Q: The target is a DUF2845 domain-containing protein from Hyphomicrobiales: MLLAISAAWLGFKALRNLSRKQALTRRREELIGKYGQEVAEEILAGKVWQGMSEPQLLDSWGSPVEVGREVIRNKVKETWKYGQTGKNRFLNRVYLENGIVIGWKN

The starting binder is a nanobody, numbered sequentially along its chain: EVQLVESGGGLVRAGGSLRLSCAASLRTFTLGGYYMGWFRQDPGKEREFVAAINWSSGSTSYPDSVKGRFTISKDNARNAVYLQMNNLKPEDTAVYYCAVFRIGGTVDGEDSYWGQGTQVTVSS

Structure prediction before any mutation:
Amino acid sequence: MLLAISAAWLGFKALRNLSRKQALTRRREELIGKYGQEVAEEILAGKVWQGMSEPQLLDSWGSPVEVGREVIRNKVKETWKYGQTGKNRFLNRVYLENGIVIGWKN
Amino acid sequence: EVQLVESGGGLVRAGGSLRLSCAASLRTFTLGGYYMGWFRQDPGKEREFVAAINWSSGSTSYPDSVKGRFTISKDNARNAVYLQMNNLKPEDTAVYYCAVFRIGGTVDGEDSYWGQGTQVTVSS
């Protein structure tokens, strides 16, 4: 009984691991299809760069915890805030202008 | 799903140094998209942020209280972070916790992982 329970649990973990690996492969292929291999690899590595679009930032870092937004004279300025450690405390900020990453701050 | 193992705490005299280590035991989990870092807590007080590294970008963050004295670094091959603590002061005495949390999340969020803590005591 104990050995059978352990074997079933190990089998469950192995199936979950395989399923996750297959999902990662599908995600990589999807990103390559969207952006080409070079950009897809940067996104999979979790990189941020100047000129990056909003969809690419979402694919790389996911949704921010908070977004500050301003519209001034037809410019949409956004601050995407990541890594909340307290009230109004964030580890990273990514700055966008009209949907394009223009810089970031630690 | 992620286990964090801390080591390197202990007793040291003021002005001394310690190096904390934290290794992440990962199975189907990658640290891309996560911060890994250190928090500390005195009994009866709020937890205080000490240091973090954005695993992907390598960007480091520190509060003013430790800036210039503490340095966080990572080892990609070992899925580990290290906290080099120099010029230690009695006020650095605390339990130090390793943490992993999503870049798009909060430290207390659903996808946060915490170690058991390691005691650092700095004597006068």

A: Every structure and outcome here is a computational prediction about the interface, not a measurement.

Q: In the binder's CDR3 loop, Gly105 makes a backbone-to-backbone hydrogen bond with target Gln84. Is Gly105Lys harmful or helpful?

A: Harmful, the predictions say. The candidate has no reliable bound pose, so the cause is uncertain, but this stretch of loop may need glycine's small size or flexibility.

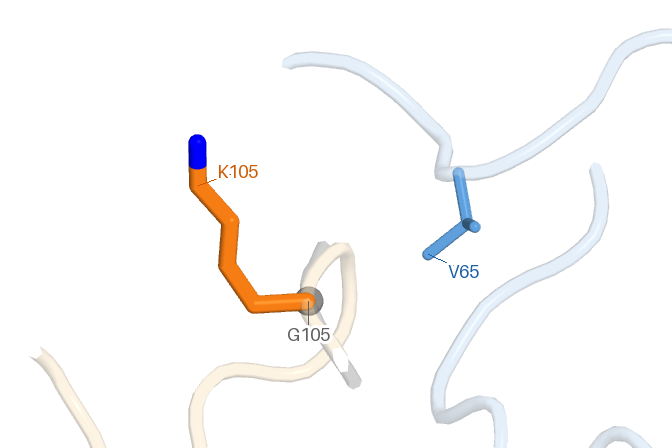
Gly105Lys is laid onto the earlier pose near target Val65, with the old side chain gray, the new one orange and target residues blue. Dashes in these pictures mark polar contacts in a single prediction; the text follows the consensus of the predictions, so the two can differ.

Q: Binder Val107, also in CDR3, bonds backbone to backbone with target Gln84 too. Is predicted binding lower or higher after Val107Leu?

A: Neither; essentially the same, so valine stays. Leucine only grazes target Gln84 and Thr85, and both backbone bonds to Gln84 disappear. A new hydrogen bond from binder Ser56 to the backbone of target Gly46 may compensate.

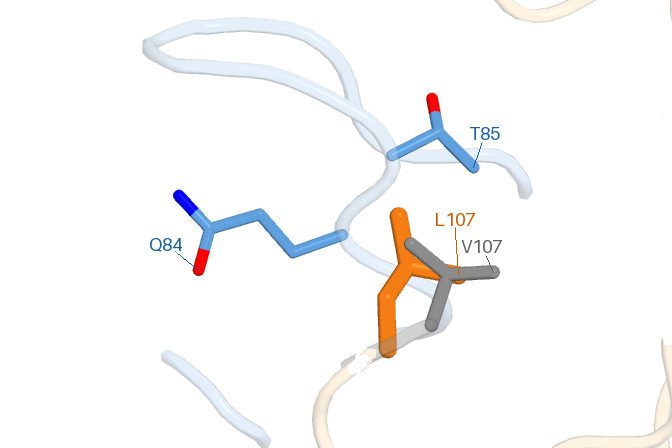
Val107Leu is shown with target Gln84 and Thr85.

Q: Thr28 in CDR1 rests against target Asn17 and hydrogen-bonds to Arg20. So if I introduce Thr28Tyr, does binding go down?

A: No, it is predicted to hold steady, and threonine stays. Tyrosine lies against target Asn17 and Lys21 without the Arg20 bond, apparently an even trade.

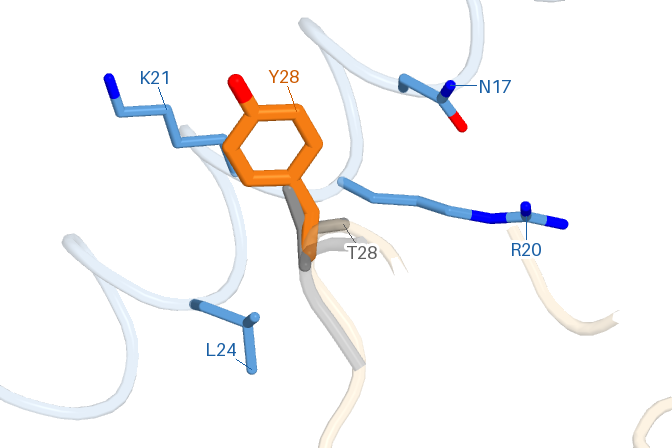
Thr28Tyr is shown with target Asn17, Arg20, Lys21 and Leu24, the old binder laid onto the new pose.

Q: Arg27 in CDR1 just brushes target Asn17. I'm deciding whether to order Arg27Gln. Does it bind better or worse than the running best?

A: Neither, it's modelled as about the same and isn't kept. Glutamine finds no lasting contact, and arginine probably had little to lose.

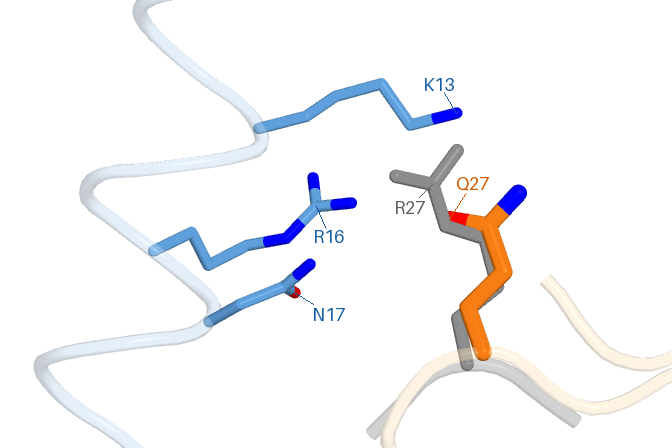
Arg27Gln is shown with target Lys13, Arg16 and Asn17.

Q: Ser59 in CDR2 hydrogen-bonds to target Asn106, while Gly104 in CDR3 skims target Trp61, Ser63, Val65 and Tyr82. Is Ser59Ala with Gly104Leu harmful or helpful?

A: Very harmful, by prediction, and no dependable pose emerges. Alanine lacks serine's hydrogen-bonding hydroxyl and leucine may crowd the target, but this candidate can't separate the two effects.

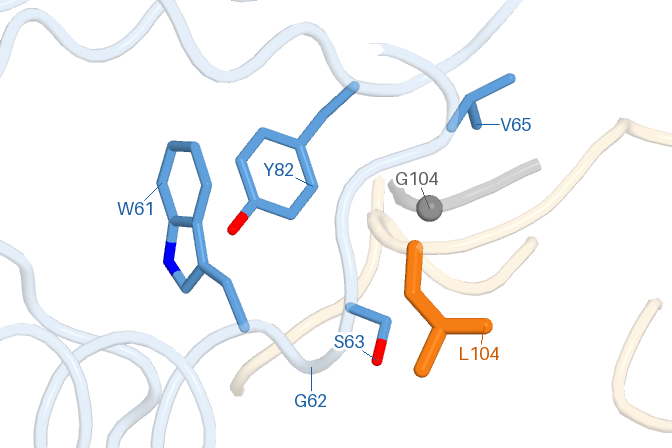
Gly104Leu is shown with target Trp61, Gly62, Ser63, Val65 and Tyr82.

Q: In CDR1, Arg27 grazes target Asn17, and Tyr35 sits against target Tyr82, Gly83, Leu91 and Asn92, hydrogen-bonding to the last. Is binding lower or higher after Arg27Lys with Tyr35Gln?

A: Predicted binding is far lower, with no trustworthy pose. Losing the broad aromatic contact is the likelier cause, since position 27 tolerates glutamine, though neither edit is isolated.

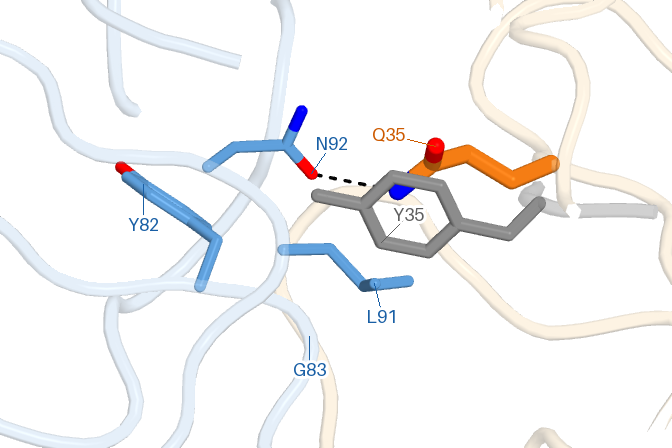
Tyr35Gln is shown with target Tyr82, Gly83, Leu91 and Asn92.

Q: Binder Ser59 bonds to target Asn106, and Arg102 in CDR3 lightly touches target Trp61 and Gly83. If I introduce Ser59Arg and Arg102Lys, does binding go down?

A: No, it is expected to hold steady, so neither is kept. Arg59 preserves the hydrogen bond and leans on target Trp104 and Asn106, while Lys102 makes no consistent contact. The added packing brings no evident net benefit.

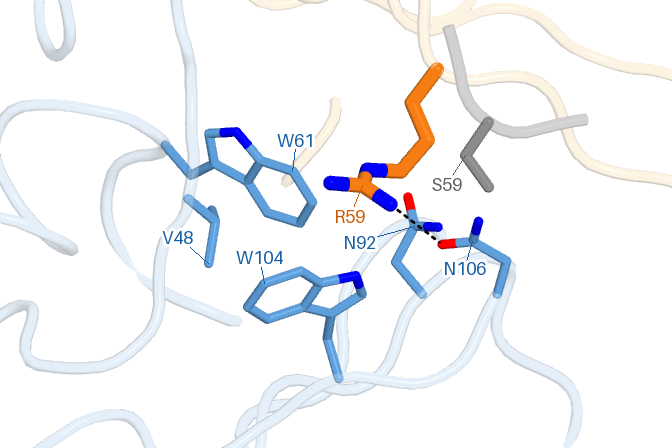
Ser59Arg is shown with target Val48, Trp61, Asn92, Trp104 and Asn106.

Q: Asn54 in CDR2 hydrogen-bonds to target Asn92, and Phe101 in CDR3 covers target Gly83, Thr85 and Leu91. Would a candidate with Asn54Ser and Phe101Ser bind better or worse than the running best?

A: Much worse; predicted binding drops steeply, and the pose is unresolved. Two small serines plausibly leave gaps at the interface, though the blame can't be divided.

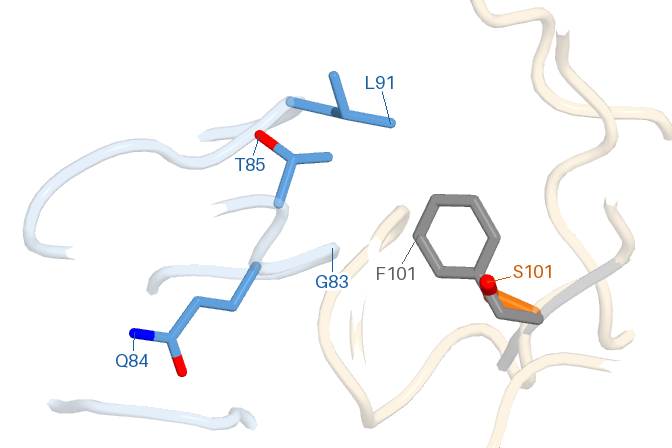
Phe101Ser is laid onto the earlier pose beside target Gly83, Gln84, Thr85 and Leu91.

Q: Given binder Asn54's hydrogen bond to target Asn92, is Asn54Ile harmful or helpful?

A: Helpful in the predictions, and this becomes the running best. Isoleucine gives up the bond and settles against target Trp61, while binder Phe101 loses touch with target Thr85. A hydrophobic side chain against tryptophan's ring seems worth more than the polar bond.

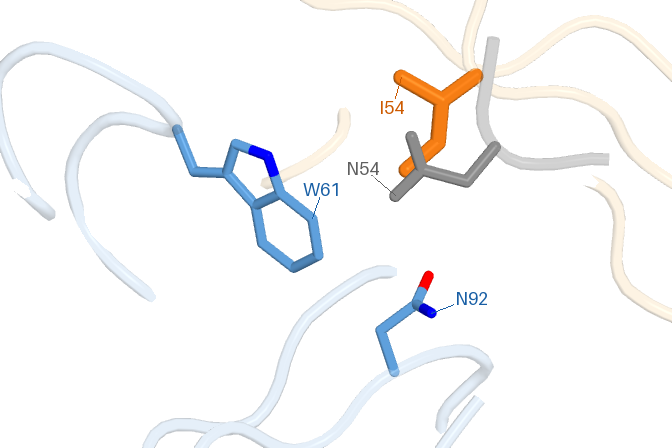
Asn54Ile is shown with target Trp61 and Asn92.

Q: Binder Gly104 now skims target Ser63, Val65 and Tyr82. Is binding lower or higher after Gly104Leu alone?

A: Far lower, as computed, with no convincing pose. This edit is damaging even without Ser59Ala. Glycine's faint contacts may mark a tight spot with no room for a side chain.

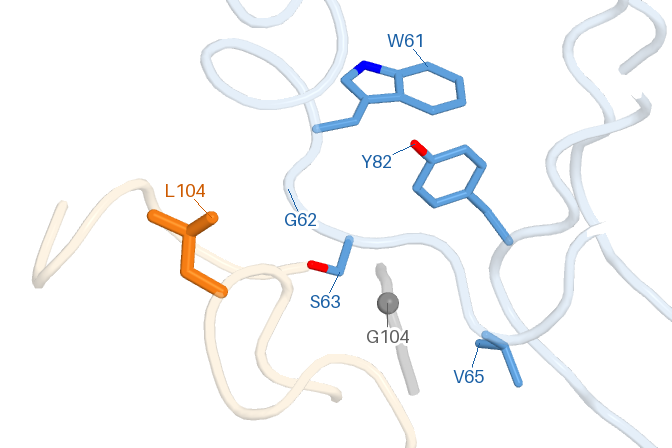
Gly104Leu is laid onto the earlier pose beside target Trp61, Gly62, Ser63, Val65 and Tyr82.

Q: Binder Tyr35 lies against target Gly83, Leu91 and Asn92, still hydrogen-bonding to Asn92. If I introduce Tyr35Phe, does binding go down?

A: Yes, predicted binding drops. The ring still meets target Gly83 and Leu91, but contact with Asn92 is gone. Only the hydroxyl is removed, which suggests its hydrogen bond matters.

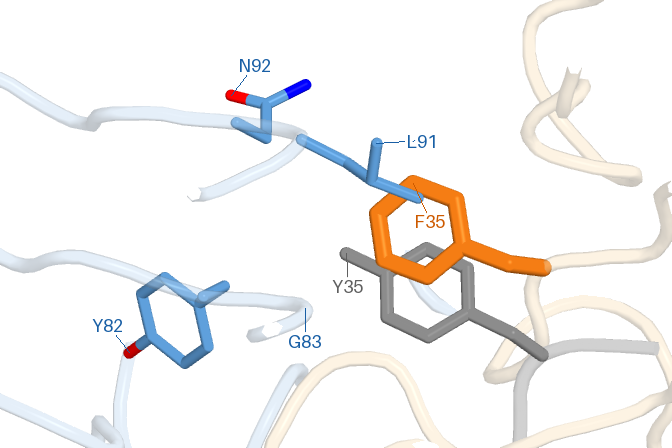
Tyr35Phe is shown with target Tyr82, Gly83, Leu91 and Asn92.

Q: Binder Phe101 covers target Gly83 and Leu91, and binder Gly104 grazes target Ser63, Val65 and Tyr82. I'm considering ordering Phe101Leu with Gly104Arg. Is it better or worse than the running best?

A: Far worse in the modelling, with no clear pose. Bulk at 104 could be enough to explain it, as with leucine there, so the effect of Phe101Leu remains unknown.

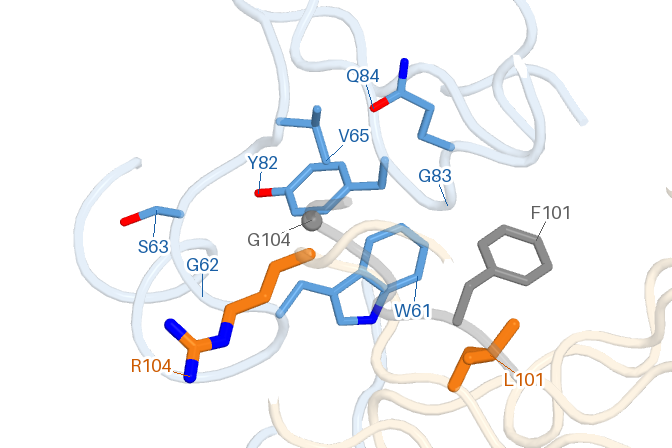
Gly104Arg and Phe101Leu are shown with target residues including Trp61, Ser63, Val65, Tyr82 and Gly83.

Q: Thr106 in CDR3 rests on target Gln84. Is Thr106Ser harmful or helpful?

A: It is predicted to help, and it carries forward. Serine rests on the same residue, so the contacts don't explain the gain.

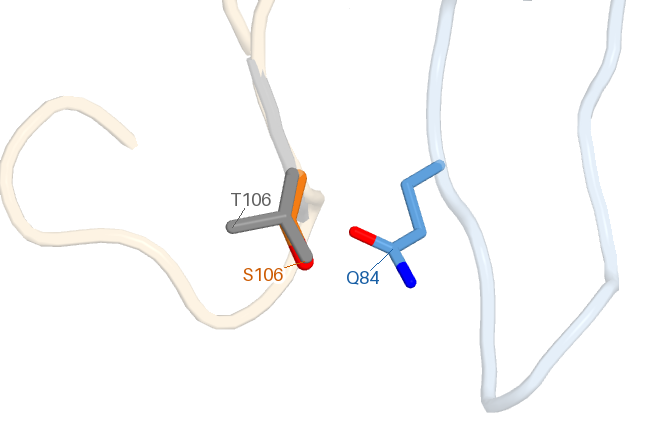
Thr106Ser is shown with target Gln84.

Q: Ile103 in CDR3 presses on target Trp61 and Tyr82 and bonds backbone to backbone with Gly83. Is binding lower or higher after Ile103Leu?

A: Higher, by prediction, giving a new running best. Leucine retains the target Trp61 contact and Gly83 bond but no longer presses on Tyr82. Its different branching may fit the tryptophan better.

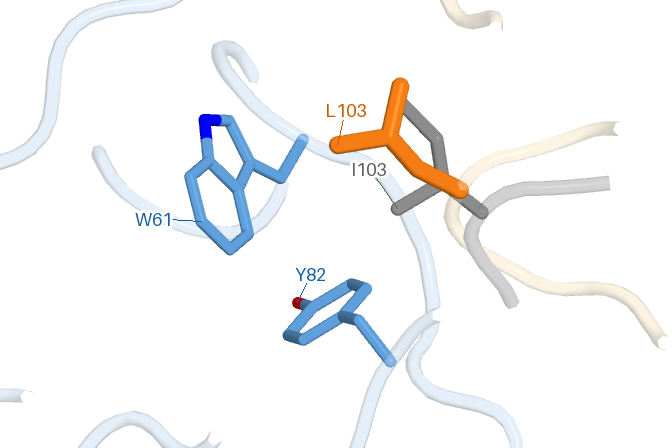
Ile103Leu is shown with target Trp61 and Tyr82.

Q: Binder Thr28 now only brushes target Arg16 and Arg20. If I introduce Thr28Asp, does binding go down?

A: No, computed binding holds steady, and threonine stays. Aspartate forms a salt bridge with target Arg16, but the cost of pulling water away from both charges may cancel the benefit.

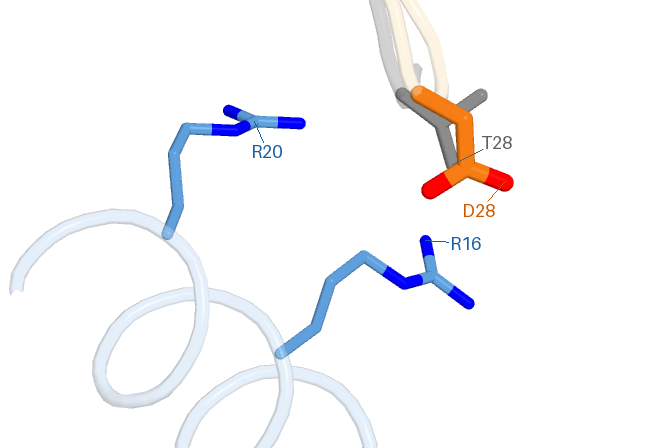
Thr28Asp is shown with target Arg16 and Arg20, the old binder laid onto the new pose.

Q: Binder Gly104 skims target Ser63, Val65 and Tyr82, and binder Gly105 bonds to the backbone of target Gln84. If I order Gly104Ala with Gly105Ser, should I expect better or worse binding than the running best?

A: Much worse, the predictions say. Ala104 keeps the light contacts and also grazes target Trp61, and Ser105 keeps the bond, so the contacts don't account for it. The loop may need backbone angles that glycine adopts most easily, at either position or both.

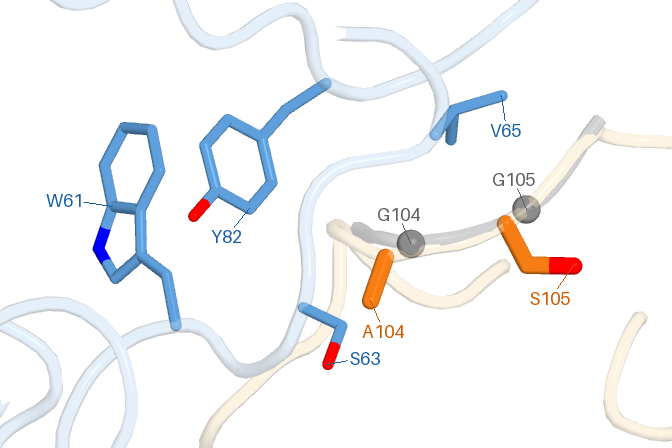
Gly104Ala and Gly105Ser are shown with target Trp61, Ser63, Val65 and Tyr82.

Q: Binder Leu103 sits on target Trp61 and shares a backbone bond with Gly83. Is Leu103His harmful or helpful?

A: Very harmful, as modelled. Histidine keeps both interactions and even reaches target Tyr82. Its polar ring probably suits this aromatic patch less well than leucine or isoleucine does.

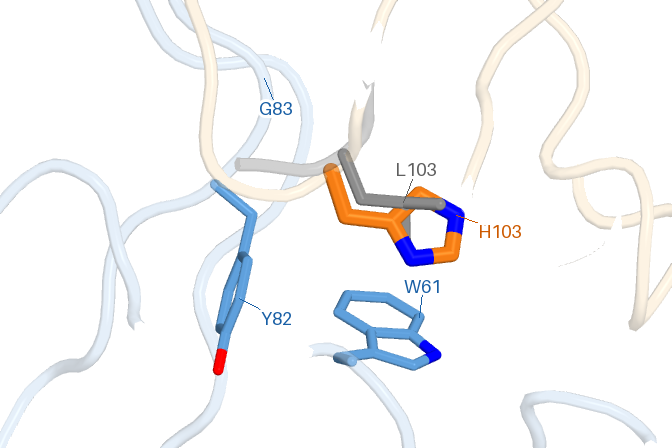
Leu103His is shown with target Trp61, Tyr82 and Gly83.

Q: Binder Ile54 also leans on target Trp61. Is binding lower or higher after Ile54Val?

A: Predicted binding is far lower. Valine touches target Leu91 instead. One carbon shorter, it seems unable to reach Trp61, and it can't offer the original asparagine's hydrogen bond either.

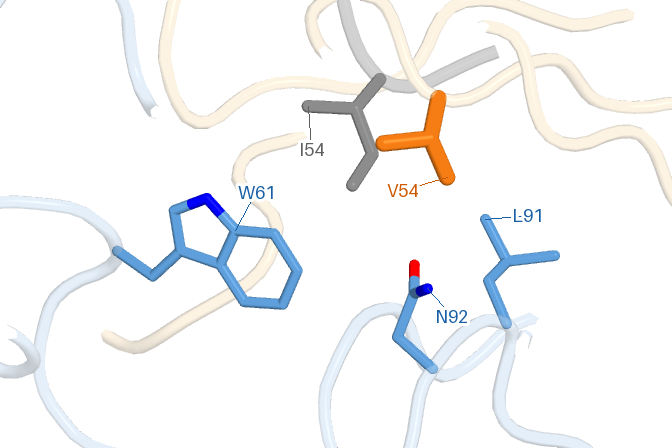
Ile54Val is shown with target Trp61, Leu91 and Asn92.

Q: Binder Arg102 grazes target Gly83, while binder Val107 bonds to the backbone of target Gln84 and rests on Thr85. If I introduce Arg102Pro and Val107Ile, does binding go down?

A: No, it is predicted to go up, and both are kept. The contacts are unchanged and offer no explanation. Proline may stiffen the loop, or isoleucine may fill space better, but neither can be credited alone.

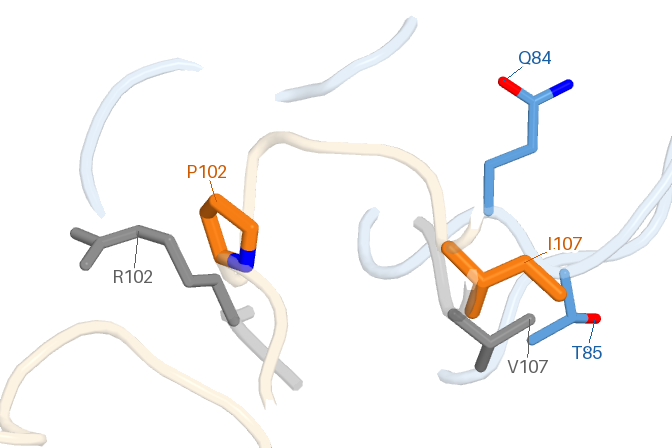
Val107Ile and Arg102Pro are shown with target Gln84 and Thr85.

Q: Which design is best overall?

A: The one carrying Asn54Ile, Arg102Pro, Ile103Leu, Thr106Ser and Val107Ile, which has a confidently modelled interface and is predicted to bind far better than the start: EVQLVESGGGLVRAGGSLRLSCAASLRTFTLGGYYMGWFRQDPGKEREFVAAIIWSSGSTSYPDSVKGRFTISKDNARNAVYLQMNNLKPEDTAVYYCAVFPLGGSIDGEDSYWGQGTQVTVSS

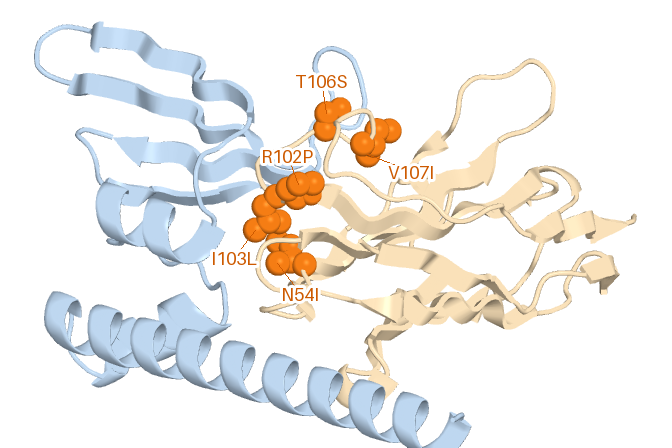
The final complex shows the target in pale blue and the binder in pale orange, with side chains that differ from the start as orange spheres.

Q: What does this target want from a binder?

A: The predictions favor well-fitted aliphatic side chains against target Trp61: isoleucine at binder position 54 and leucine at 103. They favor tyrosine at 35, its ring against target Gly83 and Leu91 and its hydroxyl available to Asn92. Binder Phe101 and framework Phe49 also cover target Leu91, while framework Phe39 meets target Thr85.

CDR3 holds on through its backbone, bonding from position 103 to target Gly83 and from 105 and 107 to target Gln84. The favored loop has glycines at 104 and 105, serine at 106, and Pro102 together with Ile107.

The predictions argue against replacing those glycines, putting histidine at 103, shortening 54 to valine or removing the hydroxyl at 35. New contacts from binder positions 28 and 59, even a salt bridge, bring no clear gain in the candidates tried.